The target is a bacterial DUF86 domain-containing protein.

Target sequence: MLDKERIQERLKTILRERSLLTDFVGISFEEFNNDKNIHEYYGTLHHLQIALQAVLDISQHITSQLLLGRYKKNREVFPLLAKKKIITKEISNKMEKAIGARNIFVHQYEDVDPKEIYNIIQNNLSDFDEFVSQIDKFLQRSS

Starting nanobody, numbered sequentially along the chain: QVQLQESGGGLVQPGGSLRLSCAASGTSSSLLAMGWYRQAPGKERELVASIVLSNDINYAESVEGRFTISRDNVKNTLYLQMNSLKPEDTAMYYCRDEATKSWGQGTQVTVSS

Predicted starting complex, target first:
């Protein structure tokens, strides 16, 4: 049985965390990567980690409760959702890639390339919005 | 990246009603987290109403019971129905996409005899 209330709370978490990254849209990479801004930089990693974890938690919950299939790696949950048309293949591919990169944020903190984080912030925040939209629409269709 | 345009403001007598619209365009979201704000001259901008996802709606105490926020996802438009208007509701009204922190240009509401 889907826990729709918990899914909705995680959707709100995604929107909140990605909105906090909006403050960094449009700044130069030199400013983003400036040592005087190191606390803000670590904040952006934290916000990305929370948003991606919420994406994964939602996806794993739906897959488990609806018996959509088995997977070994966390990122493999997204093709299962796409096969059932809960999310589009486009969003599935984007989230698969993002979750694959997430492990670096958690375990290899010092190996994170600031340019990759900068690129995600400048170009990929809307992927979170689209995931949220597609899950929200799915919940509205499910009774 | 989302572009927001308010309309529907104007001059109205106390006790009257207005309906504000906020049209979203560009690479817009589906209006997942939206707010209406207002700013009177010389005062700070304040939240009036918010809507998040399908059913998380909040109002400022000063407007609760009189104002209603709603959203039409087909038209990509946010609304604010304002009833029982008072002179203290006079302000420039702005819509905001809370995810992208984008603002509209504002629409003036003036409540005066």
């Amino acid at each position: 049985m889907l826990d729709k209330e918990r899914i909705q709370e995680r959707l709100k978490t995604i929107l909140r965390e990605r909105s906090l990254l909006t403050d960094f849209v449009g700044i130069s990479f030199e400013e983003f990567n400036n040592d005087k801004n190191i606390h803000e930089y670590y904040g952006t990693l934290h916000h990305l980690q929370i948003a991606l974890q919420a994406v994964l938690d939602i996806s794993q919950h739906i897959t488990s409760q609806l018996l959509l299939g088995r997977y070994k790696k966390n990122r493999e949950v997204f093709p299962l959702l796409a096969k059932k048309k809960i999310i589009t293949k486009e969003i599935s591919n984007k989230m698969e890639k993002a979750i694959g990169a997430r492990n670096i944020f958690v375990h290899q903190y010092e190996d994170v390339d600031p340019k990759e984080i900068y690129n995600i912030i400048q170009n990929n925040l809307s992927d979170f919005d689209e995931f949220v939209s597609q899950i929200d629409k799915f919940l509205q269709r499910s009774s | 990246q989302v572009q927001l345009q308010e309309s529907g403001g104007g001059l109205v007598q106390p006790g009257g009603s207005l309906r504000l619209s906020c049209a979203a365009s560009g690479t817009s979201s589906s209006l997942l987290a939206m707010g209406w704000y207002r700013q009177a001259p010389g005062k700070e901008r304040e939240l009036v109403a918010s809507i998040v996802l399908s059913n998380d709606i909040n109002y400022a105490e000063s407007v609760e019971g009189r104002f209603t926020i709603s959203r039409d996802n087909v038209k990509n438009t946010l609304y604010l129905q304002m009833n029982s208007l008072k002179p203290e509701d006079t302000a420039m009204y702005y819509c905001r996409d809370e995810a992208t922190k984008s603002w509209g240009q504002g629409t003036q509401v003036t409540v005066s005899s």

All structures and binding effects described here are computational predictions, not measurements.

## Step 1: Positions 54 and 99

The first mutations were Ser54→Ala in CDR2 and Ala99→Val in CDR3. Ser54 had hydrogen-bonded to the target's Asp136 and Gln140, while Ala99 lay against Arg18 and made backbone hydrogen bonds to it and Thr22.

The pair was predicted to bind better and became the working design. Ala54 rested against Gln140 and bonded to Asp136 through its backbone, while Val99 kept the Arg18 packing and the Thr22 bond. Valine may cover the nonpolar stem of Arg18 more fully, but neither mutation was tested alone.

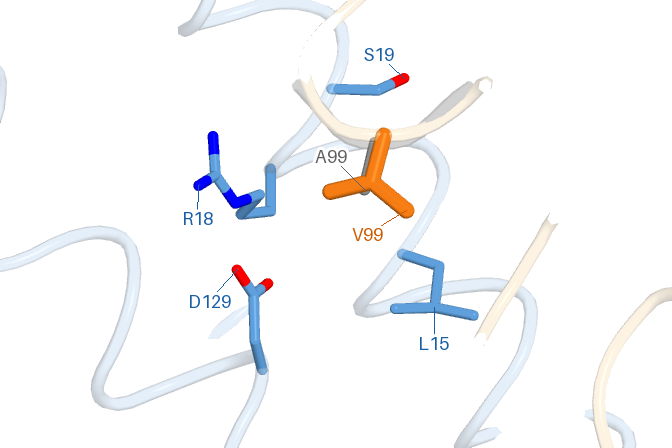
Ala99→Val near Leu15, Arg18, Ser19 and Asp129, with the old side chain gray, the new one orange and target residues blue. Dashes in these pictures mark polar contacts in a single prediction; a bond that most other predictions lack is treated as absent in the text.

## Step 2: Position 32

Leu32→Asn changed a CDR1 residue that sat against the target's Leu15, Asp129, Val132 and Ser133.

The modelled interface improved, and Asn32 was carried forward. It still touched Leu15 and Val132 and added a hydrogen bond to the backbone of Asp129, while the binder's Val52 gained contact with Lys12. This partly polar site probably suits a compact side chain that can both pack and donate a hydrogen bond.

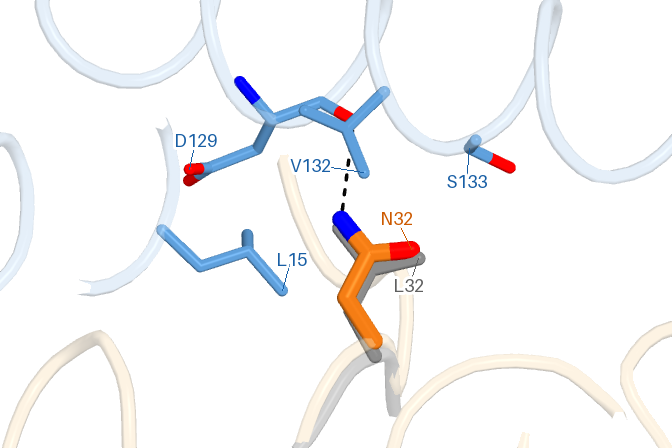
Leu32→Asn among the target's Leu15, Asp129, Val132 and Ser133.

## Step 3: Positions 28 and 30

Ser28→Lys and Ser30→Ala were made together in CDR1. Ser28 had only grazed the target's Ser126 and Asp129, and Ser30 its Asp129 and Ser133.

Predicted binding was essentially unchanged, so both serines stayed. Ala30 settled against Asp129. Lys28 formed a salt bridge with the target's Glu90 but also came near its Lys94, and the attraction and repulsion may have cancelled.

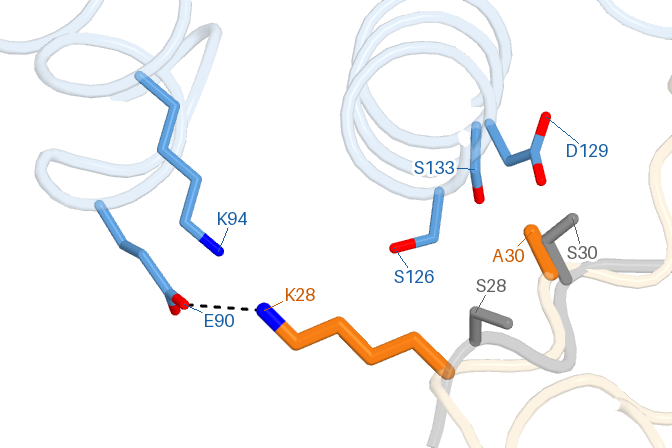
Ser28→Lys and Ser30→Ala with the target's Glu90, Lys94, Ser126, Asp129 and Ser133.

## Step 4: Position 29

Ser29→Ala removed the hydroxyl from a CDR1 residue with no consistent target contact.

The variant performed about the same in silico and was not kept. Alanine did not engage the target either, so there was probably little to gain or lose.

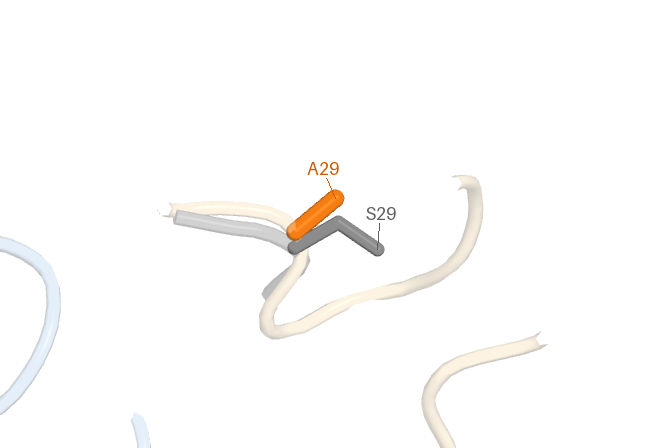
Ser29→Ala, with no target residue near enough to show.

## Step 5: Position 32

Asn32→Asp put a negative charge on the residue that touched the target's Leu15 and Val132 and bonded to the Asp129 backbone.

The mutation was computed to be unfavorable, and Asn32 remained. Aspartate lay against Leu15, Val132 and Ser133, but the hydrogen bond was gone and its charge sat close to that of Asp129. Since the two side chains have nearly the same shape, the likely causes were the missing donor and the repulsion.

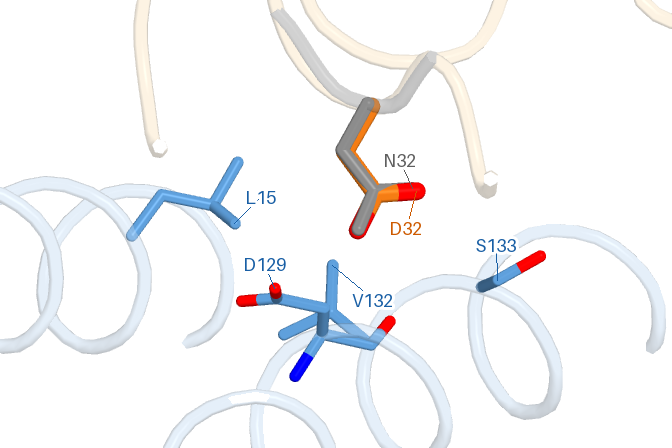
Asn32→Asp beside the target's Leu15, Asp129, Val132 and Ser133.

## Step 6: Position 32

Asn32→Tyr introduced an aromatic ring where asparagine had met the target's Leu15, Val132 and Asp129 backbone.

This produced a large predicted loss and was discarded. Tyrosine gave up those partners and lay against Ser133 and Asp136. In CDR2, Val52 lost the target's Lys12, and both Leu53 and Ala54 lost Asp136. The ring appeared too bulky for the site, disturbing the neighboring loop's contacts.

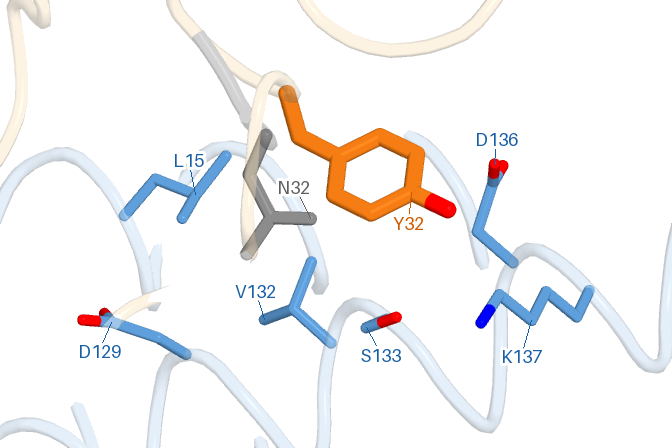
Asn32→Tyr with the target's Leu15, Asp129, Val132, Ser133, Asp136 and Lys137.

## Step 7: Positions 32 and 54

Asn32→Leu was combined with Ala54→Glu. Asn32 had bonded to the target's Asp129 backbone, while Ala54 touched Gln140 and made a backbone bond to Asp136.

The combination underperformed the working design in silico and was dropped. Leu32 resumed its original packing without the hydrogen bond. Glu54 lost alanine's contacts and brought a like charge near Asp136, while Val52 and Leu53 lost Lys12 and Asp136, respectively. Undoing step 2 could explain the result by itself, although repulsion at position 54 plausibly contributed.

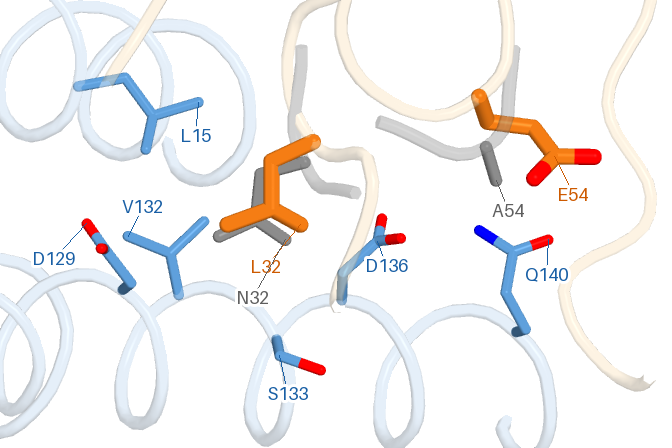
Asn32→Leu and Ala54→Glu facing the target's Leu15, Asp129, Val132, Ser133, Asp136 and Gln140.

## Step 8: Position 30

Ser30→Gly removed a side chain that lightly brushed the target's Asp129 and Ser133.

The prediction hardly moved, and the working design stood. Gly30 stayed faintly in touch with Ser133, and the binder's Ser29 now met Asp129. This stretch of CDR1 seemed able to adjust at little cost.

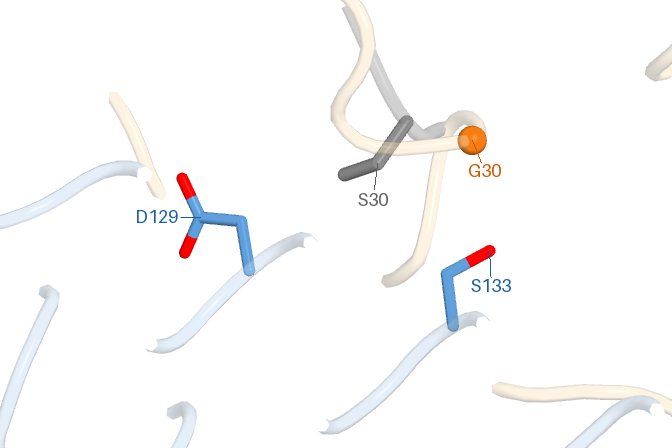
Ser30→Gly near the target's Asp129 and Ser133.

## Step 9: Positions 32 and 100

Asn32→Tyr was paired with Thr100→Tyr in CDR3. Asn32 had engaged the target's Leu15, Val132 and Asp129, whereas Thr100 made only glancing contact with Arg18 and Thr22.

The pair was predicted to bind much worse and was set aside. Tyr32 hydrogen-bonded to Ser133, and Tyr100 to Arg18 and Asp129, but asparagine's contacts disappeared. The binder's Val52 also left Lys12, and Lys101 stopped packing against Thr22. Tyr32 alone had caused a large predicted loss, so Tyr100 could not be judged beyond failing to rescue it.

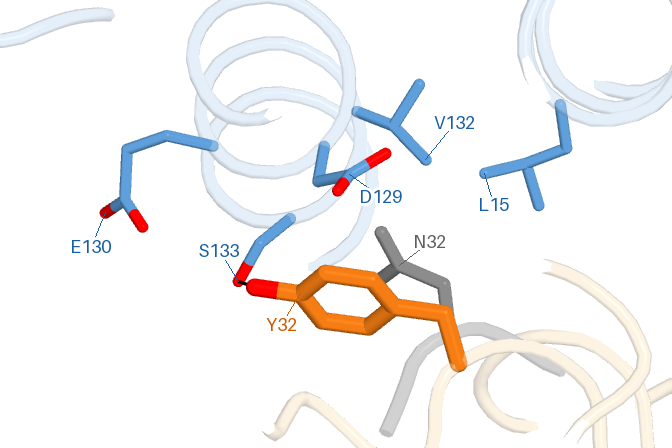
Asn32→Tyr with the target's Leu15, Asp129, Glu130, Val132 and Ser133.

## Step 10: Position 52

Val52→Ala shortened a CDR2 side chain that leaned on the target's Lys12.

The modelled interface deteriorated, so valine was retained. Ala52 had no lasting target contact, and packing was also lost between Asn32 and Val132, Ala54 and Gln140, and Asp56 and Lys12. New contacts from the binder's Ser30, Leu53 and Asn73 did not compensate. Valine probably both covers the lysine's hydrocarbon stem and helps position the surrounding residues.

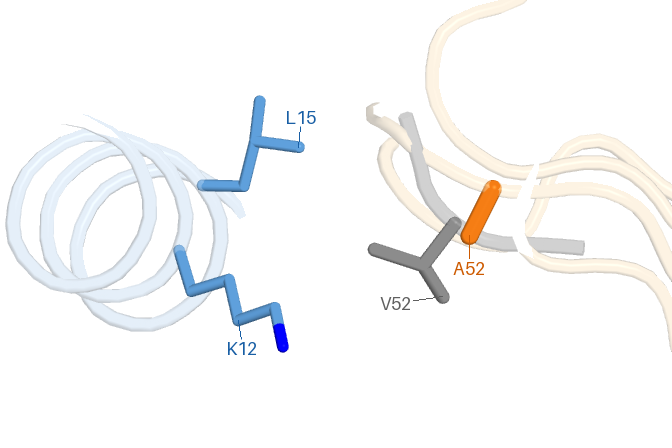
Val52→Ala near the target's Lys12 and Leu15.

## Step 11: Positions 33 and 54

Ala33→Trp in CDR1 came with Ala54→His. Ala33 had scarcely reached the target's Leu15, while Ala54 touched Gln140 and bonded to Asp136 through its backbone.

The result was a predicted gain, and both mutations entered the working design. Trp33 lay against Leu15, which the binder's Leu53 no longer touched. His54 kept the backbone bond, added a side-chain hydrogen bond to Asp136, and packed against Asp136 and Gln140. Leu53 and Asn55 also reached the target's Gln8. Better coverage of Leu15 and a donor for Asp136 were both plausible causes, but their shares could not be separated.

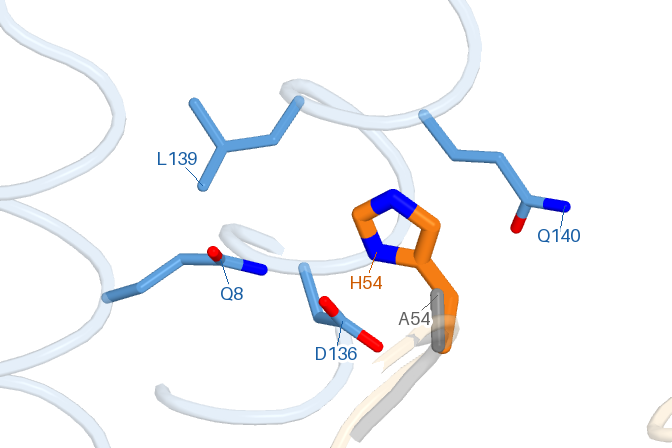
Ala54→His with the target's Gln8, Asp136, Leu139 and Gln140.

## Step 12: Positions 54 and 55

His54→Gln and Asn55→Arg changed adjacent CDR2 residues. His54 had engaged the target's Asp136 and Gln140, and Asn55 had hydrogen-bonded to Gln8.

Together they were computed to be unfavorable, and neither was kept. Gln54 held only Gln140, Arg55 found no stable partner, and the binder's Leu53 shifted from Gln8 to Leu15. Losing the bonds to Asp136 and Gln8 probably mattered, though either mutation could have been responsible.

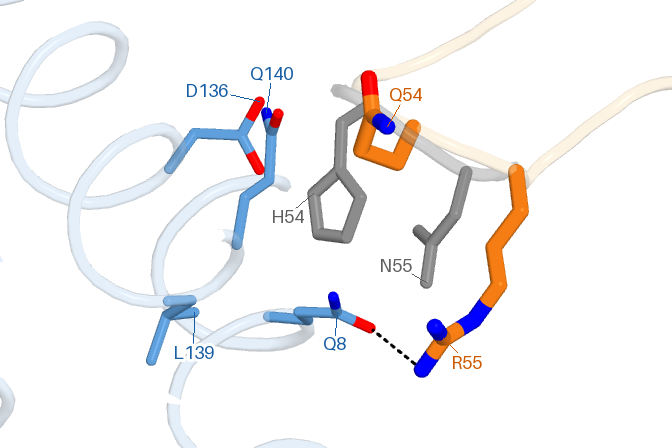
His54→Gln and Asn55→Arg near the target's Gln8, Asp136, Leu139 and Gln140.

## Step 13: Positions 54 and 56

His54→Asn was made with Asp56→Asn. Histidine had bonded to the target's Asp136 and rested on Gln140, while Asp56 lay against Lys12 and formed a salt bridge with it.

The modelled interface deteriorated sharply, leaving the working design in place. Asn54 merely skimmed Gln140, Asn56 hardly reached Lys12, and Leu53 again traded Gln8 for Leu15. The size of the loss likely reflected CDR2 giving up its polar hold on Asp136 and Lys12 at once.

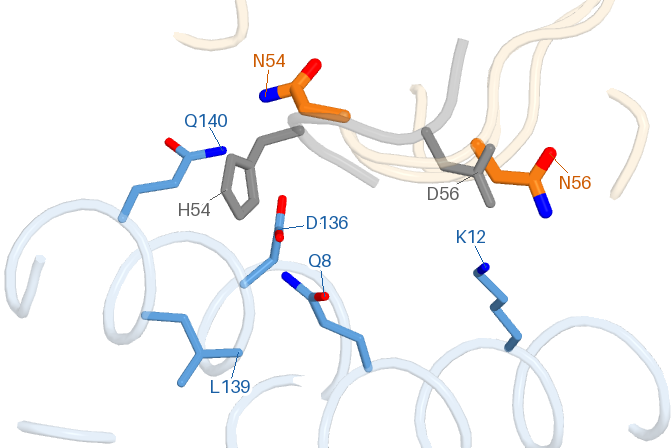
His54→Asn and Asp56→Asn with the target's Gln8, Lys12, Asp136, Leu139 and Gln140.

## Step 14: Position 32

Asn32→Tyr was now made with Trp33 and His54 present. Here asparagine touched the target's Leu15, Val132 and Ser133 and bonded to the Asp129 backbone.

The variant underperformed by a wide margin in silico and was rejected. Tyrosine kept the packing and hydrogen-bonded to Asp136, while Trp33 and Lys101 gained the target's Ser19. However, the Asp129 bond vanished, as did Leu53's contact with Asp136, His54's backbone bond to it, and Asn55's bond to Gln8. The ring seemed to make its contacts at the expense of CDR2.

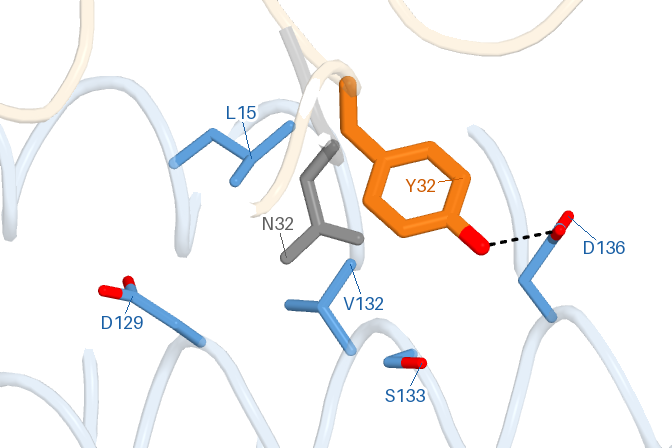
Asn32→Tyr among the target's Leu15, Asp129, Val132, Ser133 and Asp136.

## Step 15: Positions 32 and 54

Asn32→Leu and His54→Gln replaced the residues that hydrogen-bonded to the target's Asp129 backbone and Asp136, respectively.

This design was predicted to bind worse and was not adopted. Leu32 packed without a hydrogen bond. Gln54 bonded to Asp136 through its side chain and touched Gln140, but lacked the backbone bond. The binder's Leu53 and framework Arg71 lost Asp136, and Asn55 lost Gln8. The thinner polar network was a likely cause, but with leucine already disfavored, glutamine's own effect remained uncertain.

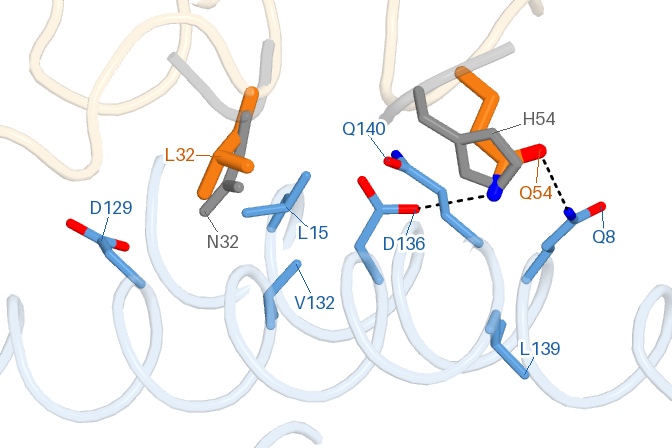
Asn32→Leu and His54→Gln with the target's Gln8, Leu15, Asp129, Val132, Asp136 and Gln140.

## Step 16: Position 30

Ser30→Asn enlarged a CDR1 residue in marginal contact with the target's Asp129 and Ser133.

No clear predicted gain or loss followed, and serine stayed. Asn30 lay against both residues and hydrogen-bonded to Glu130. The extra contacts did not explain the neutral result, though a bond at an exposed edge may be worth little more than one to water.

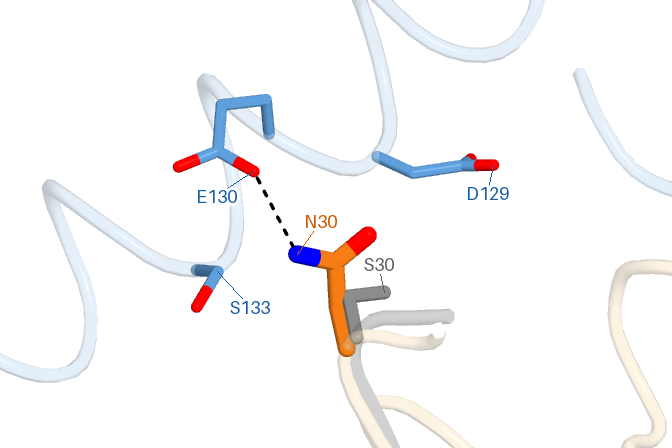
Ser30→Asn beside the target's Asp129, Glu130 and Ser133.

## Step 17: Positions 28 and 101

Ser28→Pro accompanied Lys101→Asp in CDR3. Ser28 had sat loosely by the target's Ser126 and Asp129, while Lys101 lay against Thr22 and formed a salt bridge with Asp23.

The pair was computed to be strongly unfavorable and was not carried forward. The nanobody adopted a different pose, with Pro28 against Ser19 and Asp101 out of consistent contact. Reversing the charge opposite Asp23 was a likely cause, although proline may also have reshaped CDR1.

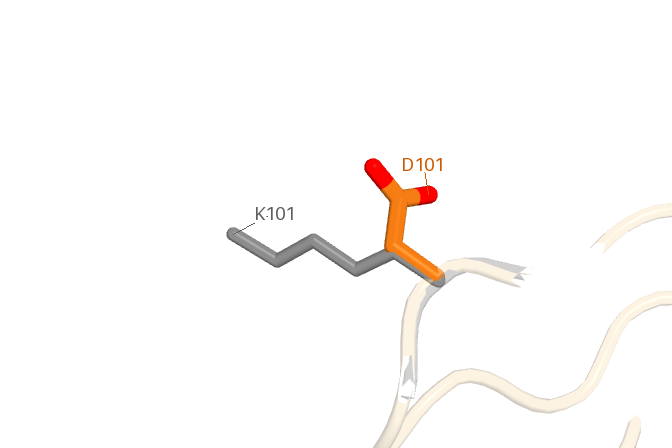
Lys101→Asp, with the old binder overlaid on the new pose and no target residue close enough to show.

## The resulting design

The best design came from step 11 and differed from the start by Leu32→Asn, Ala33→Trp, Ser54→His and Ala99→Val. It was predicted to bind far better than the starting nanobody, with a confidently modelled interface.

Final sequence: QVQLQESGGGLVQPGGSLRLSCAASGTSSSLNWMGWYRQAPGKERELVASIVLHNDINYAESVEGRFTISRDNVKNTLYLQMNSLKPEDTAMYYCRDEVTKSWGQGTQVTVSS

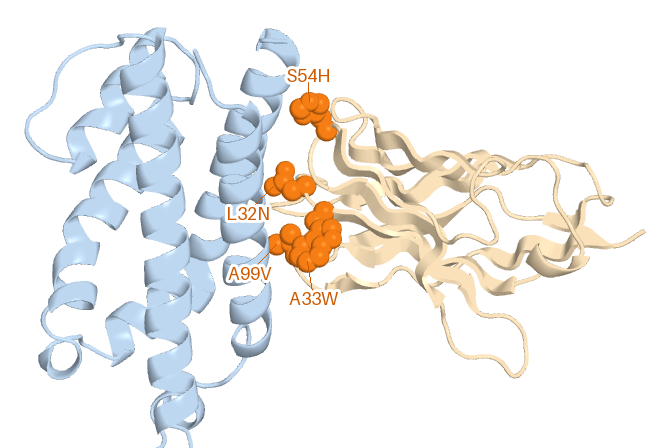
The final complex, with the target pale blue, the binder pale orange and side chains that differ from the start as orange spheres.

## What the target wants

On this helical surface, the predictions favored a compact, neutral hydrogen-bond donor at binder position 32. Asparagine bonded to the target's Asp129 backbone while touching Leu15 and Val132, and outperformed leucine, aspartate and especially tyrosine in silico.

In CDR2, they favored valine over alanine at 52, against the target's Lys12. The best model also had nonpolar Leu53 against Gln8, Leu11, Lys12 and Asp136, His54 bonded to Asp136, Asn55 bonded to Gln8, and acidic Asp56 paired with Lys12. Framework Arg71 added a salt bridge to Asp136. Outside CDR2, aromatic Trp33 covered Leu15, Val99 packed against Arg18, and basic Lys101 paired with Asp23. Support for Trp33, His54, Asn55, Asp56, Val99 and Lys101 came from paired mutations, while Leu53 and Arg71 were never varied.

Small substitutions at 29 and 30, and lysine at 28, made little predicted difference. The predictions favored avoiding a bulky ring at 32, acidic side chains facing the target's Asp129, Asp136 or Asp23, and new contacts that cost CDR2 its hold on Lys12 and Asp136.